The target is a bacterial DUF4911 domain-containing protein, possibly one domain of it: MPVPLPTIDDDALVWRRIRVPERDVGFVRGVLEASEGLACMFAEKGGDLMLVSPSSQEQRLDEVIDDLRVELGAIVTERGANGGRKREPSSDGHA

The starting antibody Fv, with VH and VL each numbered sequentially: VH: EVQLVESGGGLVQPGGSLRLSCAASGFTISRDLMSWVRQAPGKGLEWVASIYPKNSDTDYADSVKGRFTISADTSKNTAYLQMNSLRAEDTAVYYCARLEGDYFPIDLWGQGTLVTVSS VL: DIQMTQSPSSLSASVGDRVTITCRASQDINKWLAWYQQKPGKAPKLLIYSNSNLASGVPSRFSGSGSGTDFTLTISSLQPEDFATYYCQQYRTLKGTFGQGTKVEIK

The two are predicted to dock like this:
Amino acid sequence: MPVPLPTIDDDALVWRRIRVPERDVGFVRGVLEASEGLACMFAEKGGDLMLVSPSSQEQRLDEVIDDLRVELGAIVTERGANGGRKREPSSDGHA
Amino acid sequence: EVQLVESGGGLVQPGGSLRLSCAASGFTISRDLMSWVRQAPGKGLEWVASIYPKNSDTDYADSVKGRFTISADTSKNTAYLQMNSLRAEDTAVYYCARLEGDYFPIDLWGQGTLVTVSS
Amino acid sequence: DIQMTQSPSSLSASVGDRVTITCRASQDINKWLAWYQQKPGKAPKLLIYSNSNLASGVPSRFSGSGSGTDFTLTISSLQPEDFATYYCQQYRTLKGTFGQGTKVEIK
């Protein structure tokens, strides 16, 4: 896949911002590391986590997050999908 | 029969306080995100606050932060909204709401309870 | 905050008419949009979630479309029980915001 990331849905990303108890951040990291190809985790502060996944994995990601909700009390605070690392206006440089 | 029943509304002076209750039946609130949504007379809907009872994690709209406190008592299967320093703009019907899982919008609403803040 | 603007504020229609209501978000909300129906004196009722999925028990004459910032609720053939106020809501964020509502009245 060339750089920058494509903006087509097949190569696009989805993300979920979740909040978990701070003591459980290591557990969440372990779950994602054991979940081959599911998501990258970025921790901002305490239990405020950003999970980023290929759009093809969205359903699998949401299933894991629901398990974390039930087990840890994880809360999804923000969600999204995009065509990669877009910050510019609607340029068609992706085509 | 899955339902939510609000109570505790009434007439109160500006600066006053009220506590609303939301009794759940037919399901256990401990695993659902519970919210309060209000509707001023003749106006639209406004999210007010949410709680996840499993770990007492809460969020508030900016318009009520610092004045309102959402809480839950899982042993009574009831959520609460403590409203302090009430203002005229807080006059509304207050609905209790359940969000099924973190990915769905509100799937269950109570009947609402009216709060009137007036001199 | 993400602002939701509905159009029109009200409309008059006859039974059997096709009705369209629009909702515009101030920011991209992808597919995370819901529609609710509210009758006078009653709580809102979920009609559509994730932009285009019908909630359980909702008749197929209701449909949702759009993405990103522009969304439409369509009632393909208005029935007497459909006279109500309709609200959109974004739930891309936990602090979900609602449109101001669209009242559908009998002509």
């Amino acid at each position: 896949m060339p750089v920058p990331l494509p903006t087509i849905d097949d190569d696009a990303l989805v993300w979920r911002r979740i909040r978990v108890p701070e003591r459980d951040v290591g557990f969440v990291r372990g779950v994602l590391e054991a979940s081959e190809g599911l998501a990258c985790m970025f921790a901002e502060k305490g239990g405020d986590l950003m999970l980023v996944s290929p759009s093809s994995q969205e359903q699998r990601l949401d299933e894991v997050i629901d398990d974390l909700r039930v087990e840890l009390g994880a809360i999804v605070t923000e969600r999204g999908a995009n065509g990669g690392r877009k910050r510019e206006p609607s340029s068609d440089g992706h085509a | 029969e899955v339902q939510l029943v609000e109570s505790g509304g009434g007439l109160v002076q500006p600066g006053g306080s009220l506590r609303l209750s939301c009794a759940a039946s037919g399901f256990t609130i401990s695993r659902d995100l519970m919210s309060w949504v209000r509707q001023a007379p003749g106006k639209g809907l406004e999210w007010v606050a949410s709680i996840y009872p499993k770990n007492s994690d809460t969020d508030y709209a900016d318009s009520v932060k610092g004045r309102f406190t959402i809480s839950a008592d899982t042993s009574k299967n009831t959520a609460y909204l403590q409203m302090n320093s009430l203002r005229a703009e807080d006059t509304a019907v207050y609905y209790c709401a359940r969000l099924e899982g973190d990915y769905f919008p509100i799937d269950l609403w109570g009947q609402g309870t009216l709060v009137t803040v007036s001199s | 905050d993400i602002q939701m603007t509905q159009s029109p504020s009200s409309l008059s229609a006859s039974v059997g008419d096709r009705v369209t209501i629009t909702c515009r978000a101030s920011q991209d909300i992808n597919k995370w949009l819901a529609w609710y129906q509210q009758k006078p004196g009653k709580a809102p009722k979920l009609l559509i979630y994730s932009n285009s999925n019908l909630a359980s028990g909702v008749p197929s004459r209701f449909s949702g479309s759009g993405s990103g910032t522009d969304f439409t609720l369509t009632i393909s053939s208005l029935q007497p029980e459909d006279f109500a106020t309709y609200y959109c809501q974004q739930y891309r964020t936990l602090k979900g915001t609602f449109g101001q509502g669209t009242k559908v009245e009998i002509k």

All structures and binding outcomes here are predictions, with no affinity measurements behind them.

What happens with VH p.Ser56Asp + VL p.Leu94Ile? VH Ser56, in CDR-H2, has no lasting target contact, while VL Leu94, in CDR-L3, rests against target Ile75 and Thr77 and forms a main-chain hydrogen bond with Thr77. Predicted binding is essentially unchanged, so the starting design remains the running best. VH Asp56 stays out of contact, and VL Ile94 holds Thr77 but loses Ile75. The backbone bond, which needs no particular side chain, may help explain the tolerance.

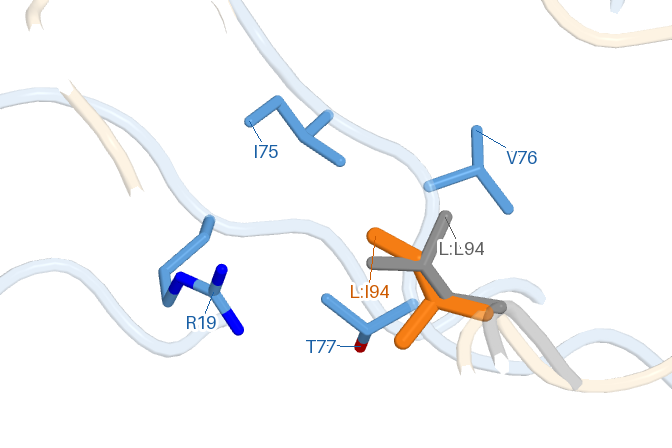
VL p.Leu94Ile beside target Ile75 and Thr77, with the old side chain gray, the new one orange and target residues blue. Dashes in these pictures mark polar contacts in a single prediction; the discussion ignores those that don't recur across predictions.

How does VH p.Ser30Leu + VL p.Arg92Lys fare? VH Ser30, in CDR-H1, makes no regular contact; VL Arg92 forms a salt bridge with target Glu78 and lies against Arg79, bonding backbone to backbone. This candidate is a better predicted binder and becomes the running best. VL Lys92 keeps the backbone bond and touches target Trp15, Glu78 and Arg79, though without the salt bridge. VH Leu30 makes no steady contact, but neighboring VH Arg31 now engages target Val70. Either change could be responsible, and both carry forward.

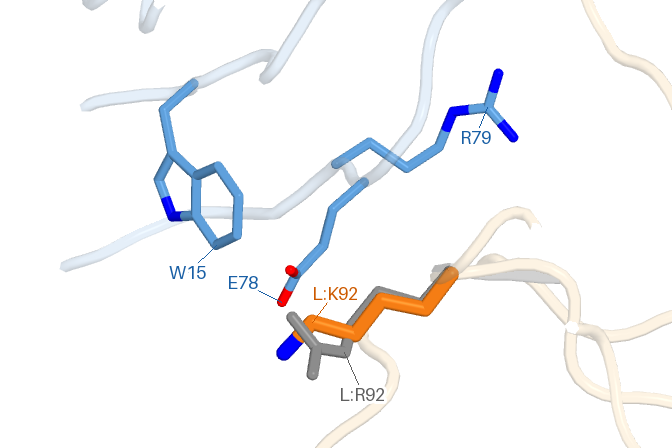
VL p.Arg92Lys with target Trp15, Glu78 and Arg79.

What does VH p.Asn55Tyr do to this running best? VH Asn55, in CDR-H2, hydrogen-bonds to the backbone of Gly73, in a target loop. The modelled interaction gets much weaker, and the change is dropped. No reliable binding arrangement emerges, so new contacts cannot be assigned. A large ring may fit poorly where a small amide meets the target's main chain.

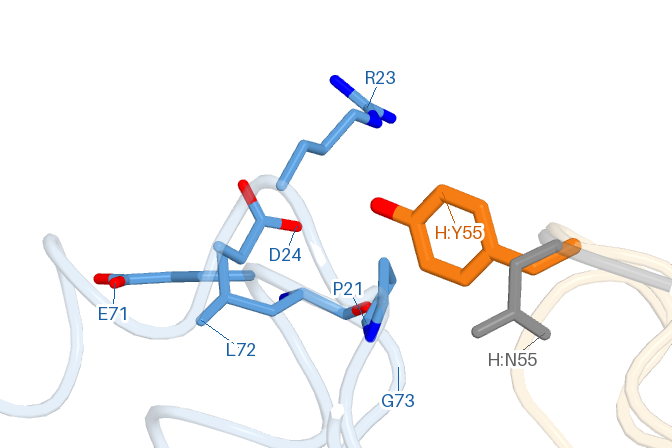
VH p.Asn55Tyr near target Pro21, Leu72 and Gly73.

And with VH p.Arg31Thr + VH p.Asn55Tyr together? Besides VH Asn55 and its bond to target Gly73, this replaces VH Arg31, which touches Val70, bonds to that residue's backbone and uses its own backbone to bind Arg69. By the model, the candidate is far less likely to bind, and it is discarded. The antibody shifts, with VH Thr31 keeping only the Arg69 bond. VH Tyr55 touches target Pro21, Leu72 and Gly73 and bonds to the Leu72 backbone. Since tyrosine alone already fares badly, it is the likelier cause despite these added contacts.

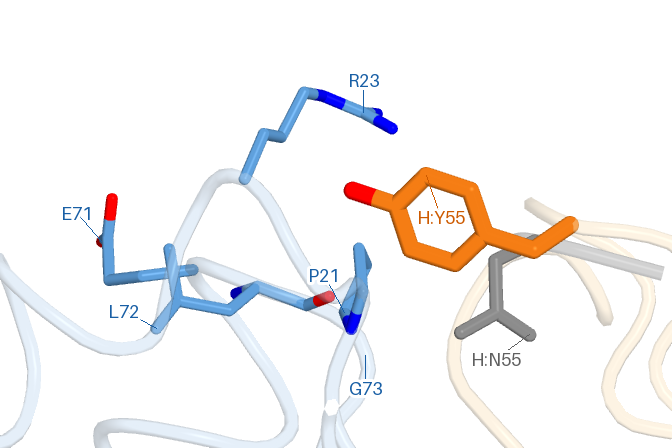
VH p.Asn55Tyr with target Pro21, Glu71, Leu72 and Gly73.

How does VL p.Lys92Tyr compare? VL Lys92 lies along target Trp15, Glu78 and Arg79, sharing a backbone bond with Arg79. Predicted binding is weaker, so lysine stays. VL Tyr92 preserves the bond and touches target Arg79 and Gly80, but leaves Trp15 and Glu78. A flexible, positive side chain probably suits the neighborhood of acidic Glu78 better than a neutral ring.

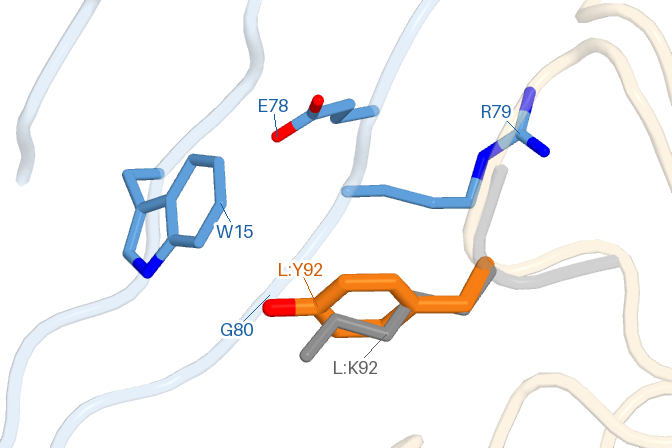
VL p.Lys92Tyr among target Trp15, Glu78, Arg79 and Gly80.

What follows from VH p.Asn55Leu? Leucine is near asparagine in size, but its side chain cannot make the hydrogen bond that VH Asn55 gives target Gly73. The predicted effect is negative, and the running best stands. The antibody repositions, VH Leu55 meets target Arg19, Val20 and Pro21, and VH Arg31 loses its backbone bond to Arg69. Together with tyrosine, this suggests that the position needs to be both compact and polar.

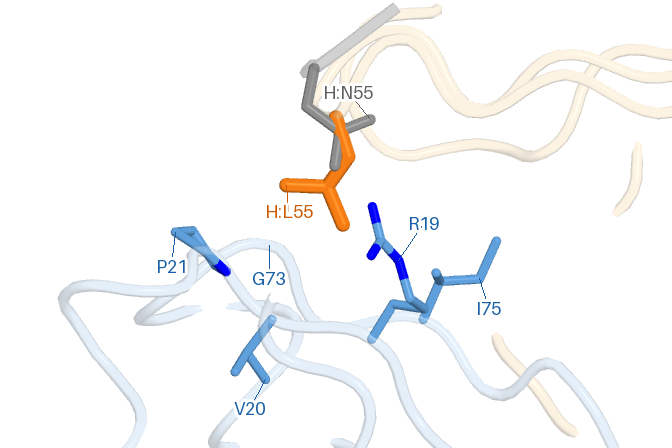
VH p.Asn55Leu near target Arg19, Val20, Pro21 and Gly73, with the old binder overlaid on the new arrangement.

What is the effect of VH p.Tyr52Thr? VH Tyr52, in CDR-H2, hydrogen-bonds to both the side chain and backbone of target Arg69 and sits against Arg69, Gly73 and Ile75. The modelled interaction stays about level, and the change is not kept. VH Thr52 touches only Gly73 and Ile75, while a shift lets VH Asn55 reach target Pro21 and the Leu72 backbone. Tyrosine's hydrogen bonds appear dispensable, perhaps because the loop finds compensating contacts.

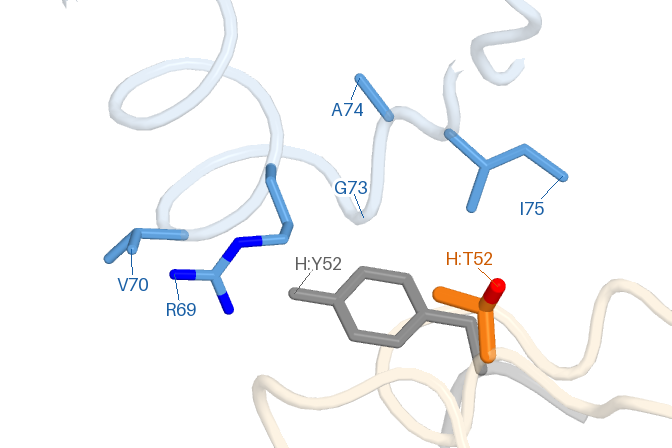
VH p.Tyr52Thr with target Arg69, Gly73 and Ile75.

Where does VH p.Lys54Tyr + VL p.Lys92Arg lead? VH Lys54 runs along target Val70, Glu71, Leu72 and Gly73, and VL Lys92 touches Trp15, Glu78 and Arg79. The candidate is about as likely to bind, by the model, so neither change is adopted. VH Tyr54 touches Glu71 and Gly73 and bonds to the Glu71 backbone, while VL Arg92 restores the salt bridge to Glu78. Both may be tolerated, or their effects may cancel.

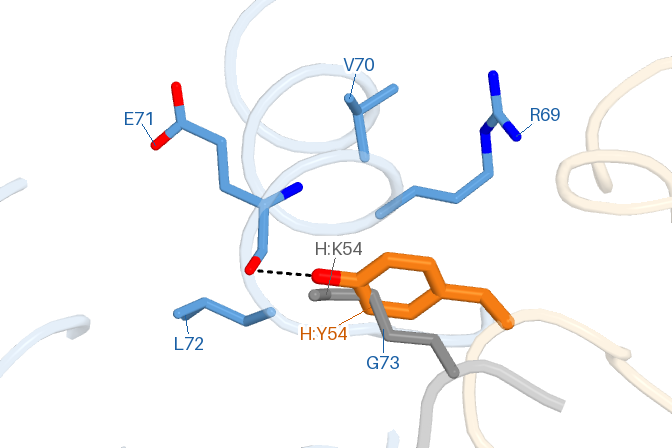
VH p.Lys54Tyr beside target Val70, Glu71, Leu72 and Gly73.

What comes of VH p.Asp57Tyr + VL p.Tyr91Phe? VH Asp57, in CDR-H2, forms a salt bridge with target Arg19 and touches Ile75; VL Tyr91 binds Arg79 through its own backbone. The result is a poorer predicted binder, which is set aside. VL Phe91 keeps the backbone bond. VH Tyr57 touches Arg19 and Ile75 without pairing charges, the antibody shifts, and VH Asp59 also loses its salt bridge to Arg19. Leaving that arginine without acidic partners is a plausible cause, although the changes are not separated.

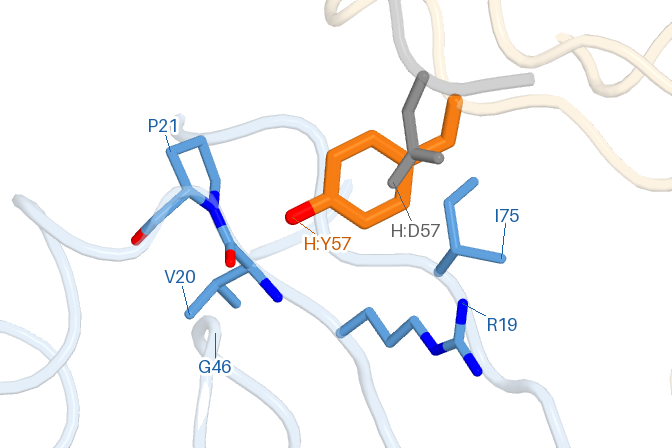
VH p.Asp57Tyr near target Arg19 and Ile75.

What about VH p.Arg31Tyr + VL p.Lys92Asp? VH Arg31 engages target Arg69 and Val70, and VL Lys92 spans Trp15, Glu78 and Arg79. Predicted binding is much weaker, and both changes are dropped. In the shifted complex, VH Tyr31 keeps the Arg69 bond and still touches Val70, but no longer bonds to its backbone. VL Asp92 retains only the main-chain bond to Arg79. An acid beside target Glu78 probably brings repulsion, though the VH change may share the blame.

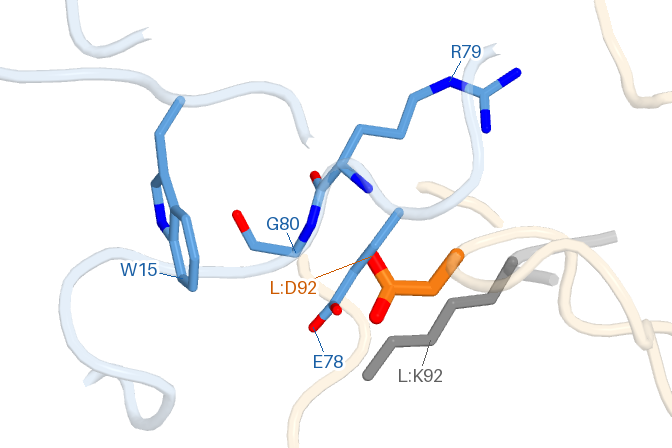
VL p.Lys92Asp with target Trp15, Glu78 and Arg79.

How does the model treat VL p.Leu94Phe? VL Leu94 covers Ile75 and Thr77 on a target strand and bonds to the Thr77 backbone. The modelled interaction gets weaker, so leucine is retained. VL Phe94 holds Thr77 but loses Ile75. Isoleucine loses the same contact with no apparent penalty in its paired trial, so the ring's bulk or shape is a likelier explanation.

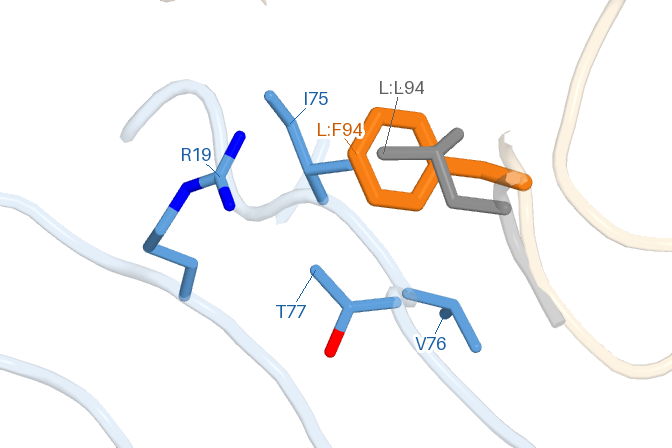
VL p.Leu94Phe beside target Ile75, Val76 and Thr77.

What results from VH p.Asp57Ile + VL p.Lys92Arg? VH Asp57 pairs with target Arg19 and touches Ile75, while VL Lys92 contacts Trp15, Glu78 and Arg79. The predicted effect is strongly negative, leaving the running best in place. VH Ile57 touches Arg19, Val20 and Ile75 but cannot form a salt bridge, and VL Arg92 here engages only Arg79. Arginine at VL 92 is tolerated in other designs, so suspicion falls mainly on losing the aspartate.

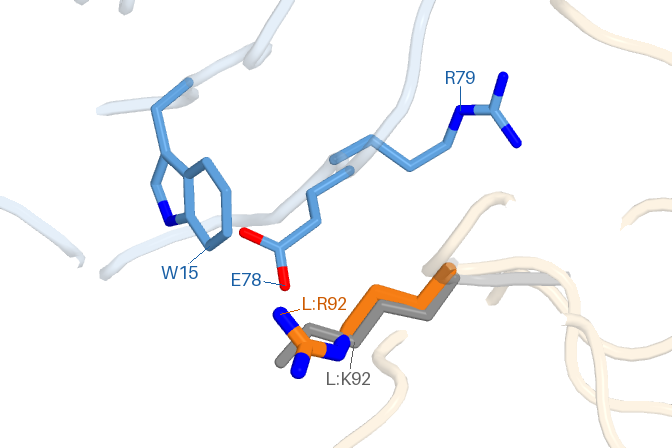
VL p.Lys92Arg with target Trp15, Glu78 and Arg79.

What does VH p.Thr58Trp bring? VH Thr58, in CDR-H2, only grazes target Arg19. This is a far poorer predicted binder, and it is not kept. VH Trp58 is just as peripheral, but neighboring VH Asp59 loses its salt bridge to Arg19. The large ring may disturb the stretch that presents the acidic side chains, though the contacts alone hardly explain so large a drop.

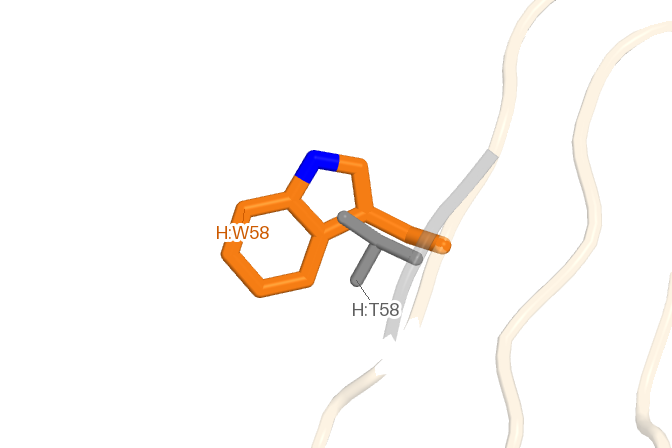
VH p.Thr58Trp, with no target residue close enough to be drawn.

How does VH p.Tyr52Leu turn out? VH Tyr52 still hydrogen-bonds to target Arg69 and lies against Arg69, Gly73 and Ile75. Predicted binding is stronger, making this candidate the running best. VH Leu52 touches just Gly73 and Ile75. As the antibody shifts, VH Asp32 gains a salt bridge with target Arg69, and VH Asn55 reaches Pro21 and the Leu72 backbone. Threonine touches the same target residues without a gain, so leucine's larger nonpolar surface may fill this patch better, helped by the new partner for Arg69.

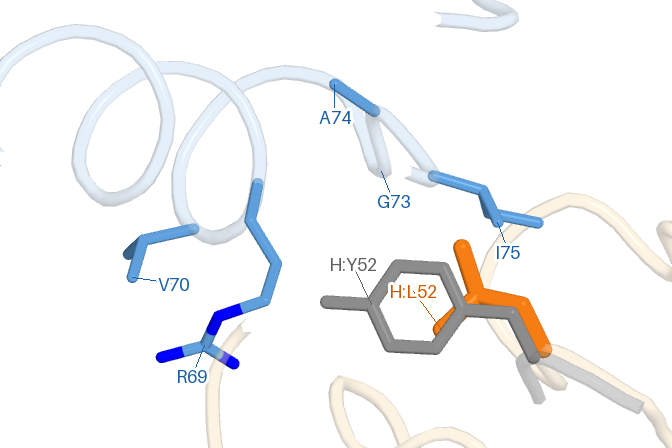
VH p.Tyr52Leu with target Arg69, Gly73 and Ile75.

What happens when VH p.Asp102Ile is added? VH Asp102, in CDR-H3, touches target Val76 and binds Arg79 through its backbone, while lying close to Asp62 and Asp66 on a target helix. The modelled interaction gets stronger, and the change joins the running best. VH Ile102 keeps the backbone bond and nestles against target Asp62, Ile65, Asp66, Arg69 and Val76. It probably both relieves repulsion between like charges and gives Ile65 and Val76 a hydrophobic partner.

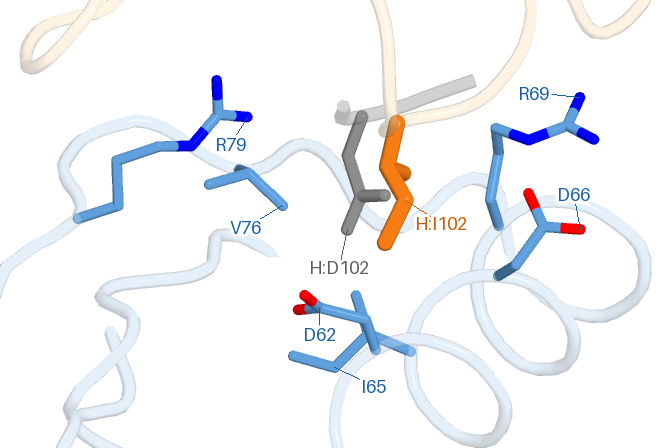
VH p.Asp102Ile among target Asp62, Ile65, Asp66, Arg69 and Val76.

How does VH p.Asp32Tyr + VH p.Phe104Gly compare? VH Asp32, in CDR-H1, now forms a salt bridge with target Arg69, whereas VH Phe104, in CDR-H3, has no persistent target contact. The candidate is less likely to bind, by the model, and is discarded. VH Tyr32 falls out of contact, and VH Gly104 merely brushes target Arg79. The lost charge pair may be responsible, but glycine could also loosen CDR-H3.

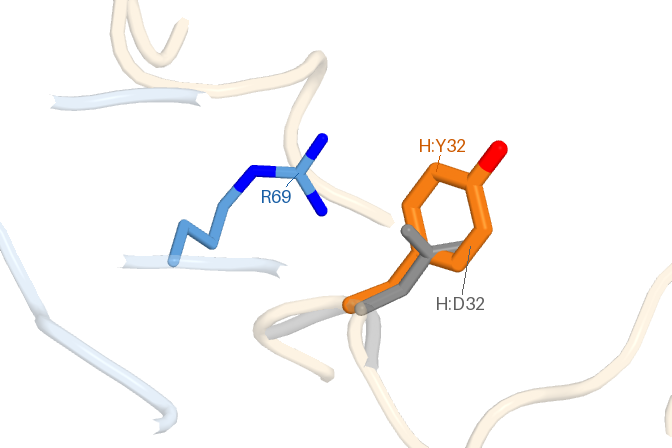
VH p.Asp32Tyr near target Arg69.

What does VH p.Tyr103Thr do? VH Tyr103, in CDR-H3, leans against target Asp62 and Asp66. The predicted effect is roughly neutral, and the running best keeps tyrosine. VH Thr103 has no lasting target contact, while VL Lys92 picks up a hydrogen bond to the Arg79 backbone. The ring's contact with these acidic residues seems to contribute little.

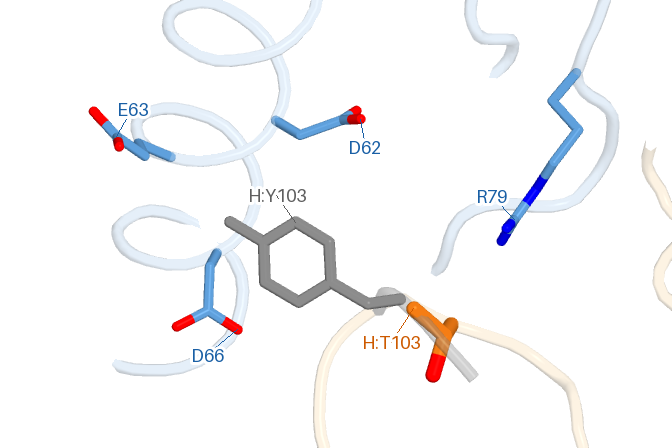
VH p.Tyr103Thr near target Asp62 and Asp66.

The best design overall carries VH p.Ser30Leu + VH p.Tyr52Leu + VH p.Asp102Ile + VL p.Arg92Lys, and is a far better predicted binder than the start, with a confidently modelled interface: VH: EVQLVESGGGLVQPGGSLRLSCAASGFTILRDLMSWVRQAPGKGLEWVASILPKNSDTDYADSVKGRFTISADTSKNTAYLQMNSLRAEDTAVYYCARLEGIYFPIDLWGQGTLVTVSS VL: DIQMTQSPSSLSASVGDRVTITCRASQDINKWLAWYQQKPGKAPKLLIYSNSNLASGVPSRFSGSGSGTDFTLTISSLQPEDFATYYCQQYKTLKGTFGQGTKVEIK

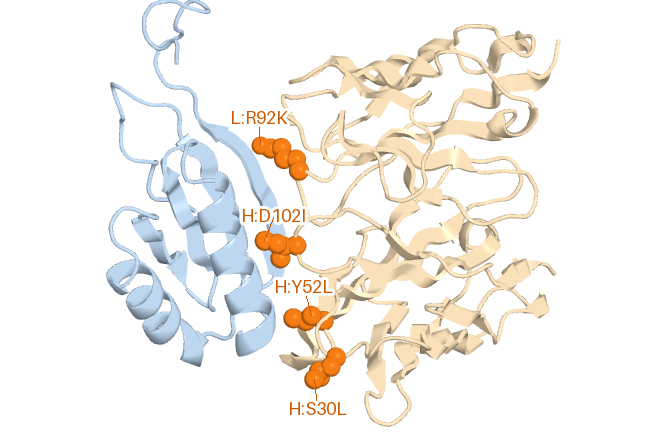
The final complex, with the target pale blue, the binder pale orange and side chains that differ from the start as orange spheres.

For this target, the predictions favor nonpolar side chains at two sites: leucine at VH 52 against target Gly73 and Ile75, and isoleucine at VH 102 against Ile65 and Val76. Around them, they favor matched charges: VH Asp57 and VH Asp59 for target Arg19, VH Asp32 for Arg69, and a long positive side chain at VL 92 for Glu78, where lysine forms a salt bridge in the final design. Evidence for these acids is indirect, coming from combined changes and contacts. VL Lys31 also pairs with target Glu58, but is untested.

Backbone hydrogen bonds complete the modelled interface. VL 91, VL 92 and VH 102 hold target Arg79, VL 94 holds Thr77, VH Arg31 holds Arg69 and Val70, and the small amide of VH Asn55 holds Leu72 and Gly73. VL 94 appears to suit an aliphatic side chain, while VH 103, and possibly VH 54 and VH 56, leave room for variation.

The predictions argue against aromatic rings at VH 55, VH 58, VL 92 and VL 94, against leucine at VH 55, and against stripping target Arg19 of its acidic partners. They also disfavor an acid facing the target's own acids, at VH 102 and probably at VL 92.